Client: The target is major sperm protein from Caenorhabditis: MPVYPTDVLKRDPQIGQPPPRPCVSLKIYPPFAEFIEFGGASRHTITNDGSSRIVFKVKCSNNVVFKVSPVYAFLDPGASTELQILRKEGPARPDKLIILLKEAKQSDKDPRTSFDSDLTVYKQKIPLLTRVVQEESI

The starting minibinder is: DEEDEDDSWTDKEFNDTEKAHSAFFSGKISKKEFRQTLERMLANPANNYSKWYARQIRKMVKRLQ

Modelled complex:
Amino acid sequence: MPVYPTDVLKRDPQIGQPPPRPCVSLKIYPPFAEFIEFGGASRHTITNDGSSRIVFKVKCSNNVVFKVSPVYAFLDPGASTELQILRKEGPARPDKLIILLKEAKQSDKDPRTSFDSDLTVYKQKIPLLTRVVQEESI
Amino acid sequence: DEEDEDDSWTDKEFNDTEKAHSAFFSGKISKKEFRQTLERMLANPANNYSKWYARQIRKMVKRLQ
Repeated sequence: MPVYPTDVLKRDPQIGQPPPRPCVSLKIYPPFAEFIEFGGASRHTITNDGSSRIVFKVKCSNNVVFKVSPVYAFLDPGASTELQILRKEGPARPDKLIILLKEAKQSDKDPRTSFDSDLTVYKQKIPLLTRVVQEESI
Repeated sequence: DEEDEDDSWTDKEFNDTEKAHSAFFSGKISKKEFRQTLERMLANPANNYSKWYARQIRKMVKRLQ
């Protein structure tokens, strides 16, 4: 299981009150996905726990084996949506999703065009872990 | 046949895979029981699976034999 460092922003709050919600933020639960090499499915809740409307794009390190839905979406503050990951049959190797996200304007209509520019985006990773199925000798 | 199969899936297709996969991955069913579950899914015409999805399930069944 991959272990990544705790976000620095989770340290003790500075002065007085904790800071307000950041403008761009997602919570993803569960934070990783587990599969078997023959295939499988994983369901995740993506929550916009930031203060701004966001747009996100889901990229995968192995698009031959993994399919995701949705690939692009808008998400209003406080809203949740479901990310579905389907694994086809294929060799086990470590893979990941990378969710690109940035602030979205109310005037934005097509989430696909939001990622045409070279603007700085935030990234979150979801490890995709695949277990090799062993013969049981019992 | 003349069109590439759409590799999107329905909620039912996803839910059916998730239930079977979760049961096997958590150890509630054996490898043999997992294969049999997938076979029953394919055998039930009321499921109305797409060609693409059914092909994926058949591949899983082959690997589980």

Consultant: Every structure and outcome here comes from prediction rather than measurement.

Client: What does F14L, in the binder's first helix, do?

Consultant: It ranks far worse than the start. F14 rests against target residues A41, S42, R43, Q84 and L86, and with leucine the binder cannot be placed reliably. There are no new contacts to compare, but the smaller side chain probably fails to cover a strand surface that suits a broad, flat ring.

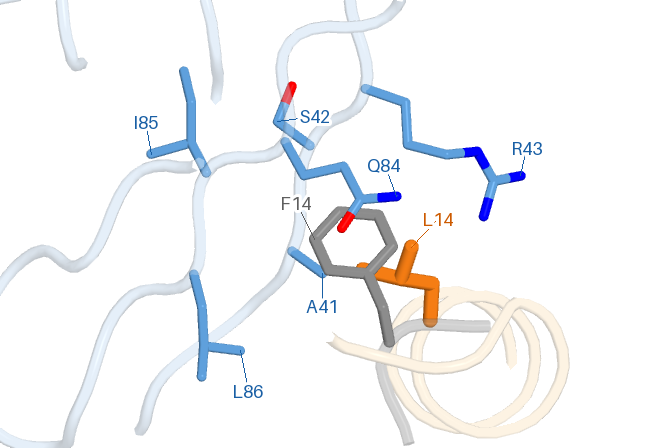
F14L is shown with the old side chain gray, the new one orange, and target residues A41, S42, R43, Q84, I85 and L86 blue. Here and below, any dashes link polar atoms that lie close in one sampled model; the discussion ignores those that don't recur across predictions.

Client: And W9I, in the loop before that helix?

Consultant: This mutant ranks worse, so the start remains the current lead. W9 lies across the target's K67, V68, S69 and L86 and hydrogen-bonds to its Q84. Isoleucine leaves the binder's position uncertain, perhaps because a short, branched side chain cannot span that patch.

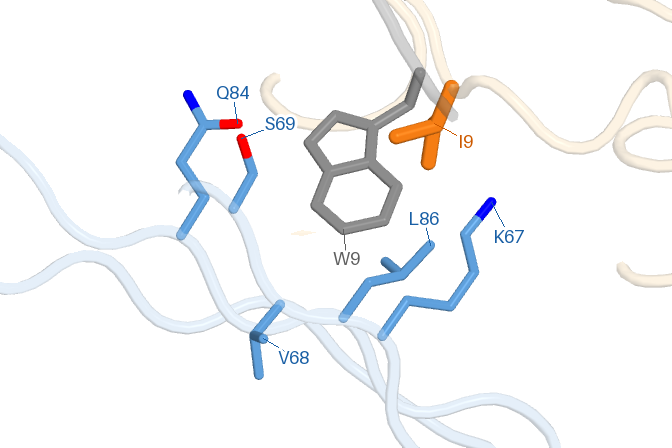
W9I appears beside target residues K67, V68, S69, Q84 and L86.

Client: How does D7E fare in the same loop?

Consultant: The modelled interface improves, and D7E joins the current lead. Aspartate forms a salt bridge with the target's K67, whereas glutamate pairs with both K67 and K88. The charge is unchanged, so the extra methylene likely supplies the reach needed for the additional lysine.

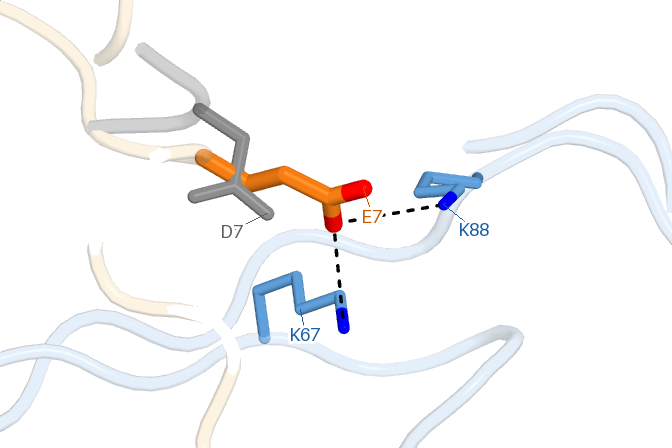
D7E is drawn with the target's K67 and K88.

Client: What about T17Y, in the first helix?

Consultant: It ranks worse and is dropped. Threonine nestles against the target's G40, A41 and L86, but tyrosine retains only G40. Elsewhere, binder residues F14, F34 and Q56 lose touch with target residues L86, I36 and K88, respectively. The ring seems too bulky here and may push the surfaces out of alignment.

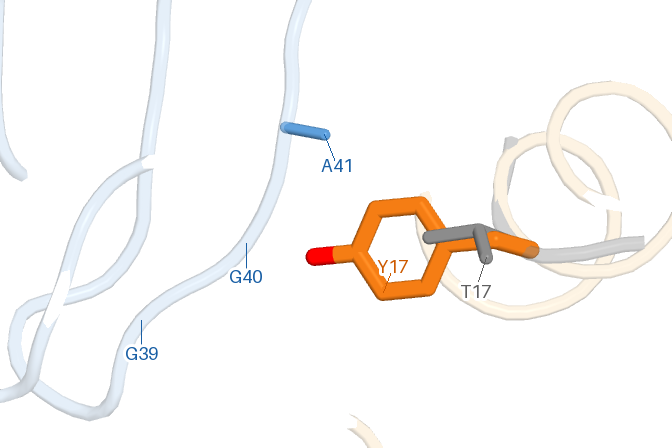
T17Y is shown near target residues G39, G40 and A41, with the old binder laid onto the new pose.

Client: What happens with K59M, in the third helix?

Consultant: The ranking hardly moves, and K59 stays. Lysine and methionine both merely graze the target's E89, which suggests the charge contributes little. A salt bridge between binder K31 and target E135 also disappears, at no evident cost.

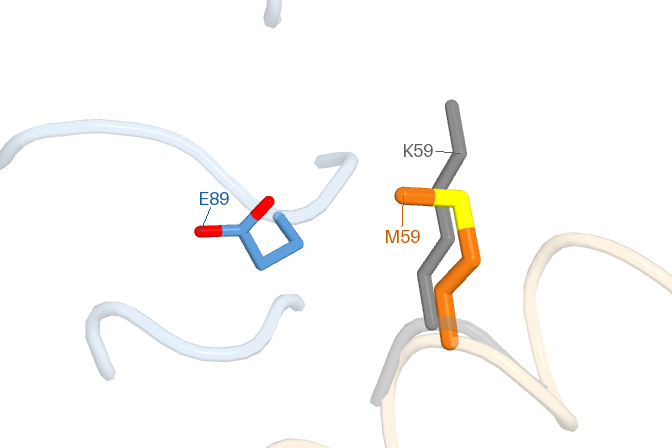
K59M appears next to the target's E89.

Client: And R63Y, near the end of that helix?

Consultant: The modelled interface deteriorates sharply, so arginine is kept. R63 forms salt bridges with the target's E37 and E89 and leans on its F38. Tyrosine gives up those bridges, contacts target I36, F38, V133 and Q134, and hydrogen-bonds to the V133 backbone. Other contacts shift too: binder E18 and H21 gain some, while T17, F24 and K31 lose some. The ring may draw the binder into a less favorable position, despite the new contacts.

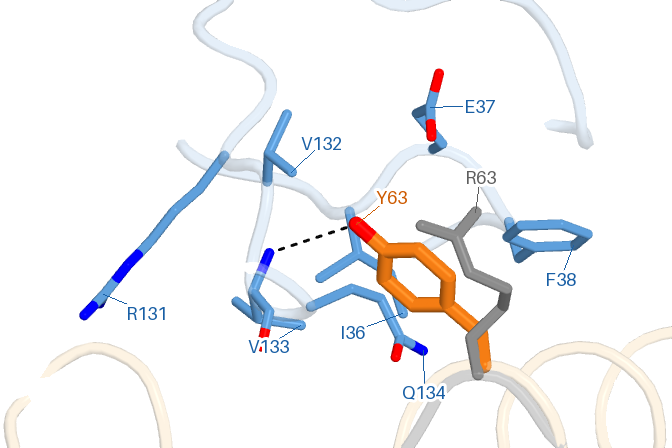
R63Y is shown with target residues including I36, E37, F38, V133 and Q134, the old binder overlaid on the new pose.

Client: How about Y53F, earlier in the third helix?

Consultant: That mutant ranks better and becomes the current lead, with D7E retained. Neither ring has a stable contact with the target. Binder E18 gains target A41, while binder F14 and T17 lose target L86, and binder F24 loses target V133. These contacts don't explain the gain, though removing the hydroxyl might affect how the binder's own helices settle.

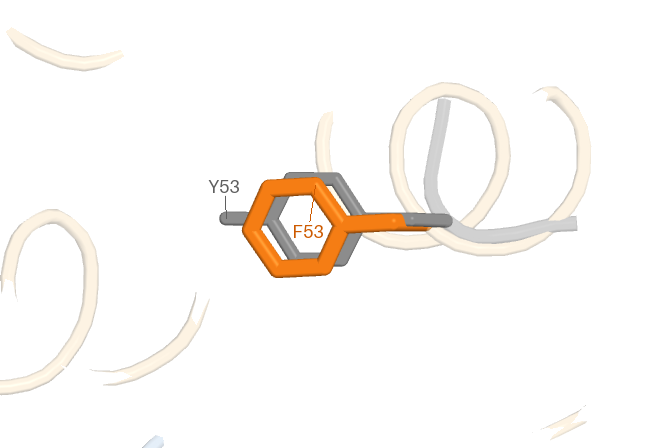
Y53F is shown alone, with no target residue close enough to draw.

Client: Back in the loop, what does W9F do?

Consultant: It ranks about level with the current lead, which keeps W9. Phenylalanine covers the same target patch around K67, V68, S69 and L86, and touches Q84 without tryptophan's hydrogen bond. Binder F14 and T17 also pick up target I85 and L86, respectively. Taken with the isoleucine mutant, this suggests the aromatic face matters more than the hydrogen bond.

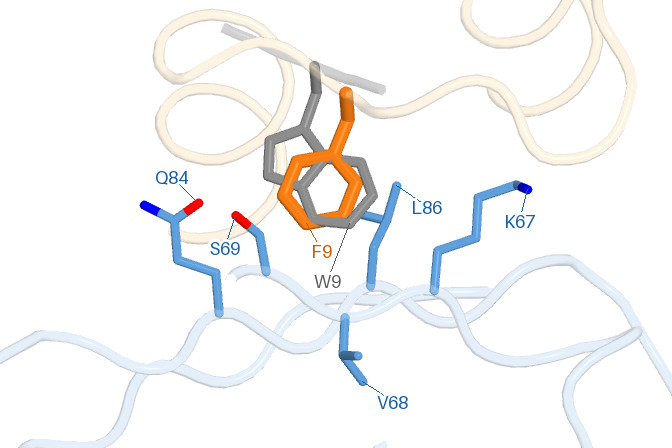
W9F is drawn against target residues K67, V68, S69, Q84 and L86.

Client: What about H21F, in the first helix?

Consultant: Here the modelled interface deteriorates, and histidine stays. H21 touches the target's G40 and hydrogen-bonds to the backbone of its A41. Phenylalanine contacts target I36 and G40 but cannot make that bond, and binder E18 loses A41 too. An exposed backbone group is probably better served by a polar partner.

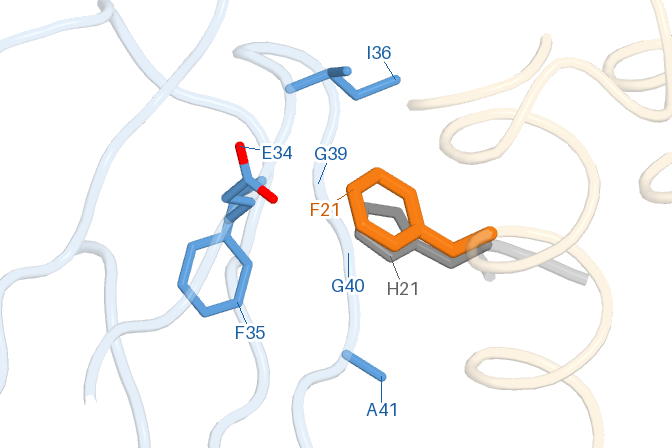
H21F appears among target residues E34, F35, I36, G39, G40 and A41.

Client: And F25I, one helical turn further along?

Consultant: It ranks far better, joining D7E and Y53F in the current lead. Phenylalanine contacts the target's E34, F35, I36 and R131, while isoleucine keeps just E34 and F35. Lost contacts alone don't account for so large a gain. Possibly the compact hydrophobic side chain lets the helix sit more comfortably against this strand.

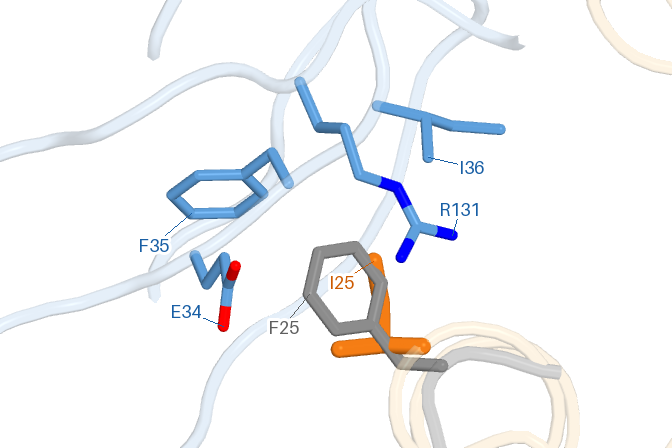
F25I is shown with the target's E34, F35, I36 and R131.

Client: How does the neighboring mutation F24Y turn out?

Consultant: There is no appreciable change, and F24 remains. Either ring rests on the target's I36. The added hydroxyl finds no partner on the target, so the shared ring presumably does the work.

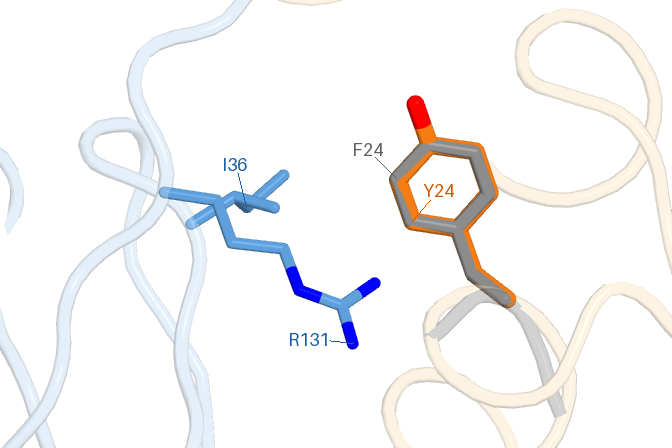
F24Y is drawn near target residues I36 and R131.

Client: What does R63M do in the third helix?

Consultant: The mutant ranks about the same and is not adopted. Methionine preserves the contact with the target's F38 but loses E89, salt bridge included. That suggests the charge is dispensable when a flexible chain can still lie against the ring of F38.

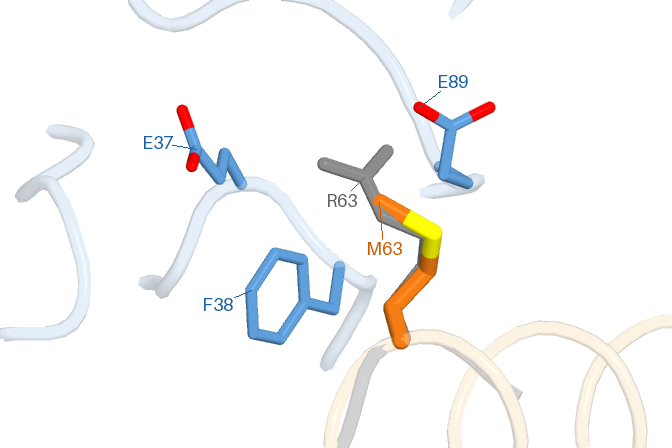
R63M appears with target residues E37, F38 and E89.

Client: And R63Y again, now on the current lead?

Consultant: It ranks worse, so R63 stays. Tyrosine keeps the target's F38 and loses its E89, just as methionine does. However, binder L64 also parts from F38, while binder F53 gains target L86. Since methionine manages without the salt bridge, the rigid ring is the likelier problem, perhaps by crowding out its neighbor.

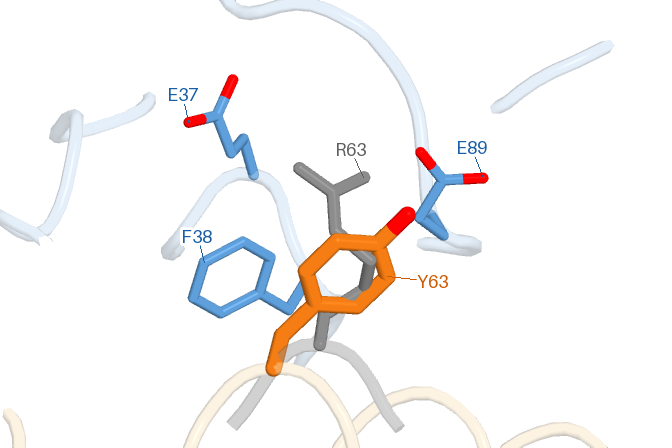
R63Y is shown beside the target's E37, F38 and E89.

Client: What about D11A, early in the first helix?

Consultant: The ranking holds steady, and D11 is retained. Aspartate hydrogen-bonds to the target's Q84 but sits near its negatively charged E82. Alanine makes no lasting target contact, though binder F53 gains target L86. Losing the bond and relieving the repulsion may roughly cancel.

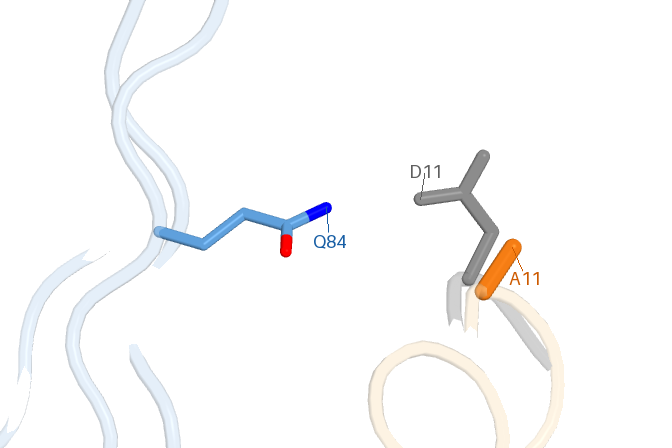
D11A is drawn with the target's Q84.

Client: How does F14L fare in this newer background?

Consultant: The modelled interface deteriorates severely, and F14 is kept. Phenylalanine covers the target's A41, S42, R43 and Q84, but leucine reaches only R43 and Q84. Binder E7 also loses its salt bridge to target K88, although binder I25 gains target R131. A large drop in both backgrounds points to this ring as an anchor.

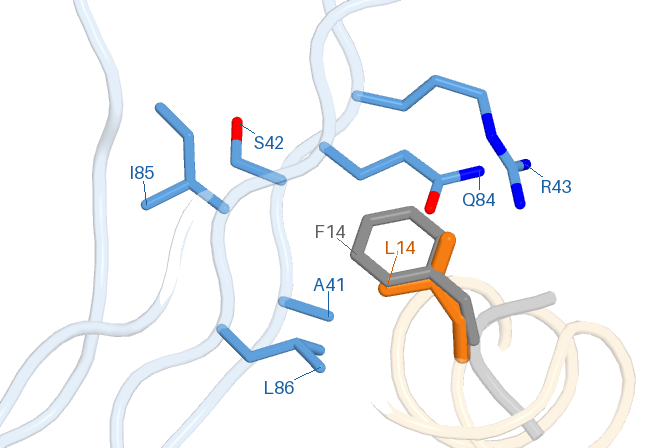
F14L appears against target residues A41, S42, R43, Q84, I85 and L86.

Client: And N15D, right beside it?

Consultant: It ranks on a par with the current lead, which keeps N15. Asparagine's hydrogen bond to the target's R43 becomes a salt bridge. Binder E18 already pairs with that arginine, so another negative charge may add little.

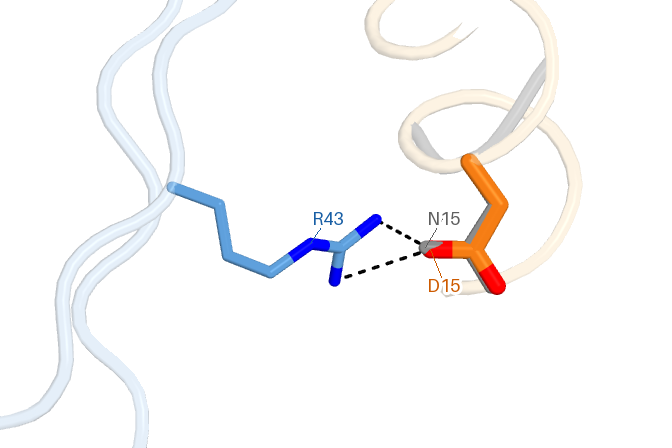
N15D is shown next to the target's R43.

Client: What happens with R63K?

Consultant: The ranking is essentially unchanged, so arginine remains. Lysine still lies against the target's F38 and E89, but without the salt bridge. As with methionine, a long, flexible side chain appears to be enough.

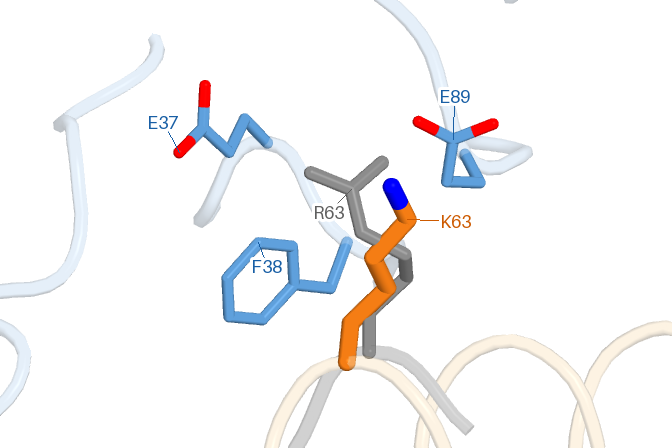
R63K is drawn near target residues E37, F38 and E89.

Client: Which design is best overall?

Consultant: The one carrying D7E, F25I and Y53F. It ranks far better than the start, and its interface is predicted with confidence. Its sequence is: DEEDEDESWTDKEFNDTEKAHSAFISGKISKKEFRQTLERMLANPANNYSKWFARQIRKMVKRLQ

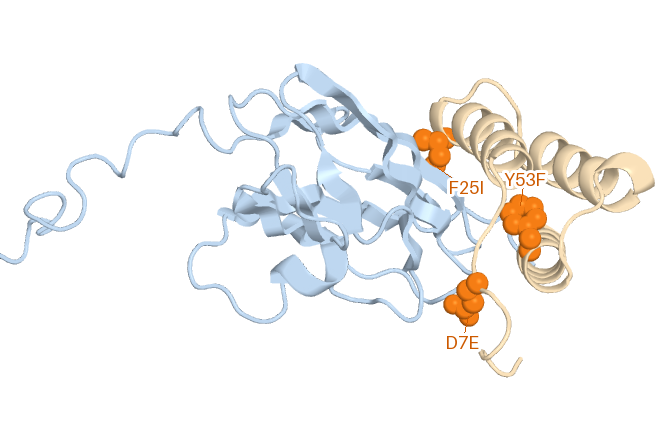
The whole final complex has the target in pale blue and the binder in pale orange, with side chains that differ from the start as orange spheres.

Client: So what does this target want from a binder?

Consultant: The predictions favor aromatic rings on its strands: phenylalanine at binder position 14, over target A41 to R43 and Q84, and tryptophan or phenylalanine at position 9, over target K67 to S69. At binder position 25, against target E34 and F35, they strongly prefer compact isoleucine to phenylalanine.

Among the binder's polar residues, they favor glutamate at 7 to reach target K67 and K88, histidine at 21 to bond with the target backbone, and a small residue such as threonine at 17. Binder position 63 suits a flexible chain against target F38, whether arginine, lysine or methionine. Phenylalanine is preferred to tyrosine at 53, for reasons the contacts leave open, while the mutations at 11, 15, 24 and 59 make little difference.

For predicted binding, avoid trading the binder's rings at 9 and 14 for smaller aliphatic side chains, removing the hydrogen-bonding group at 21, or placing a bulky tyrosine at 17 or 63.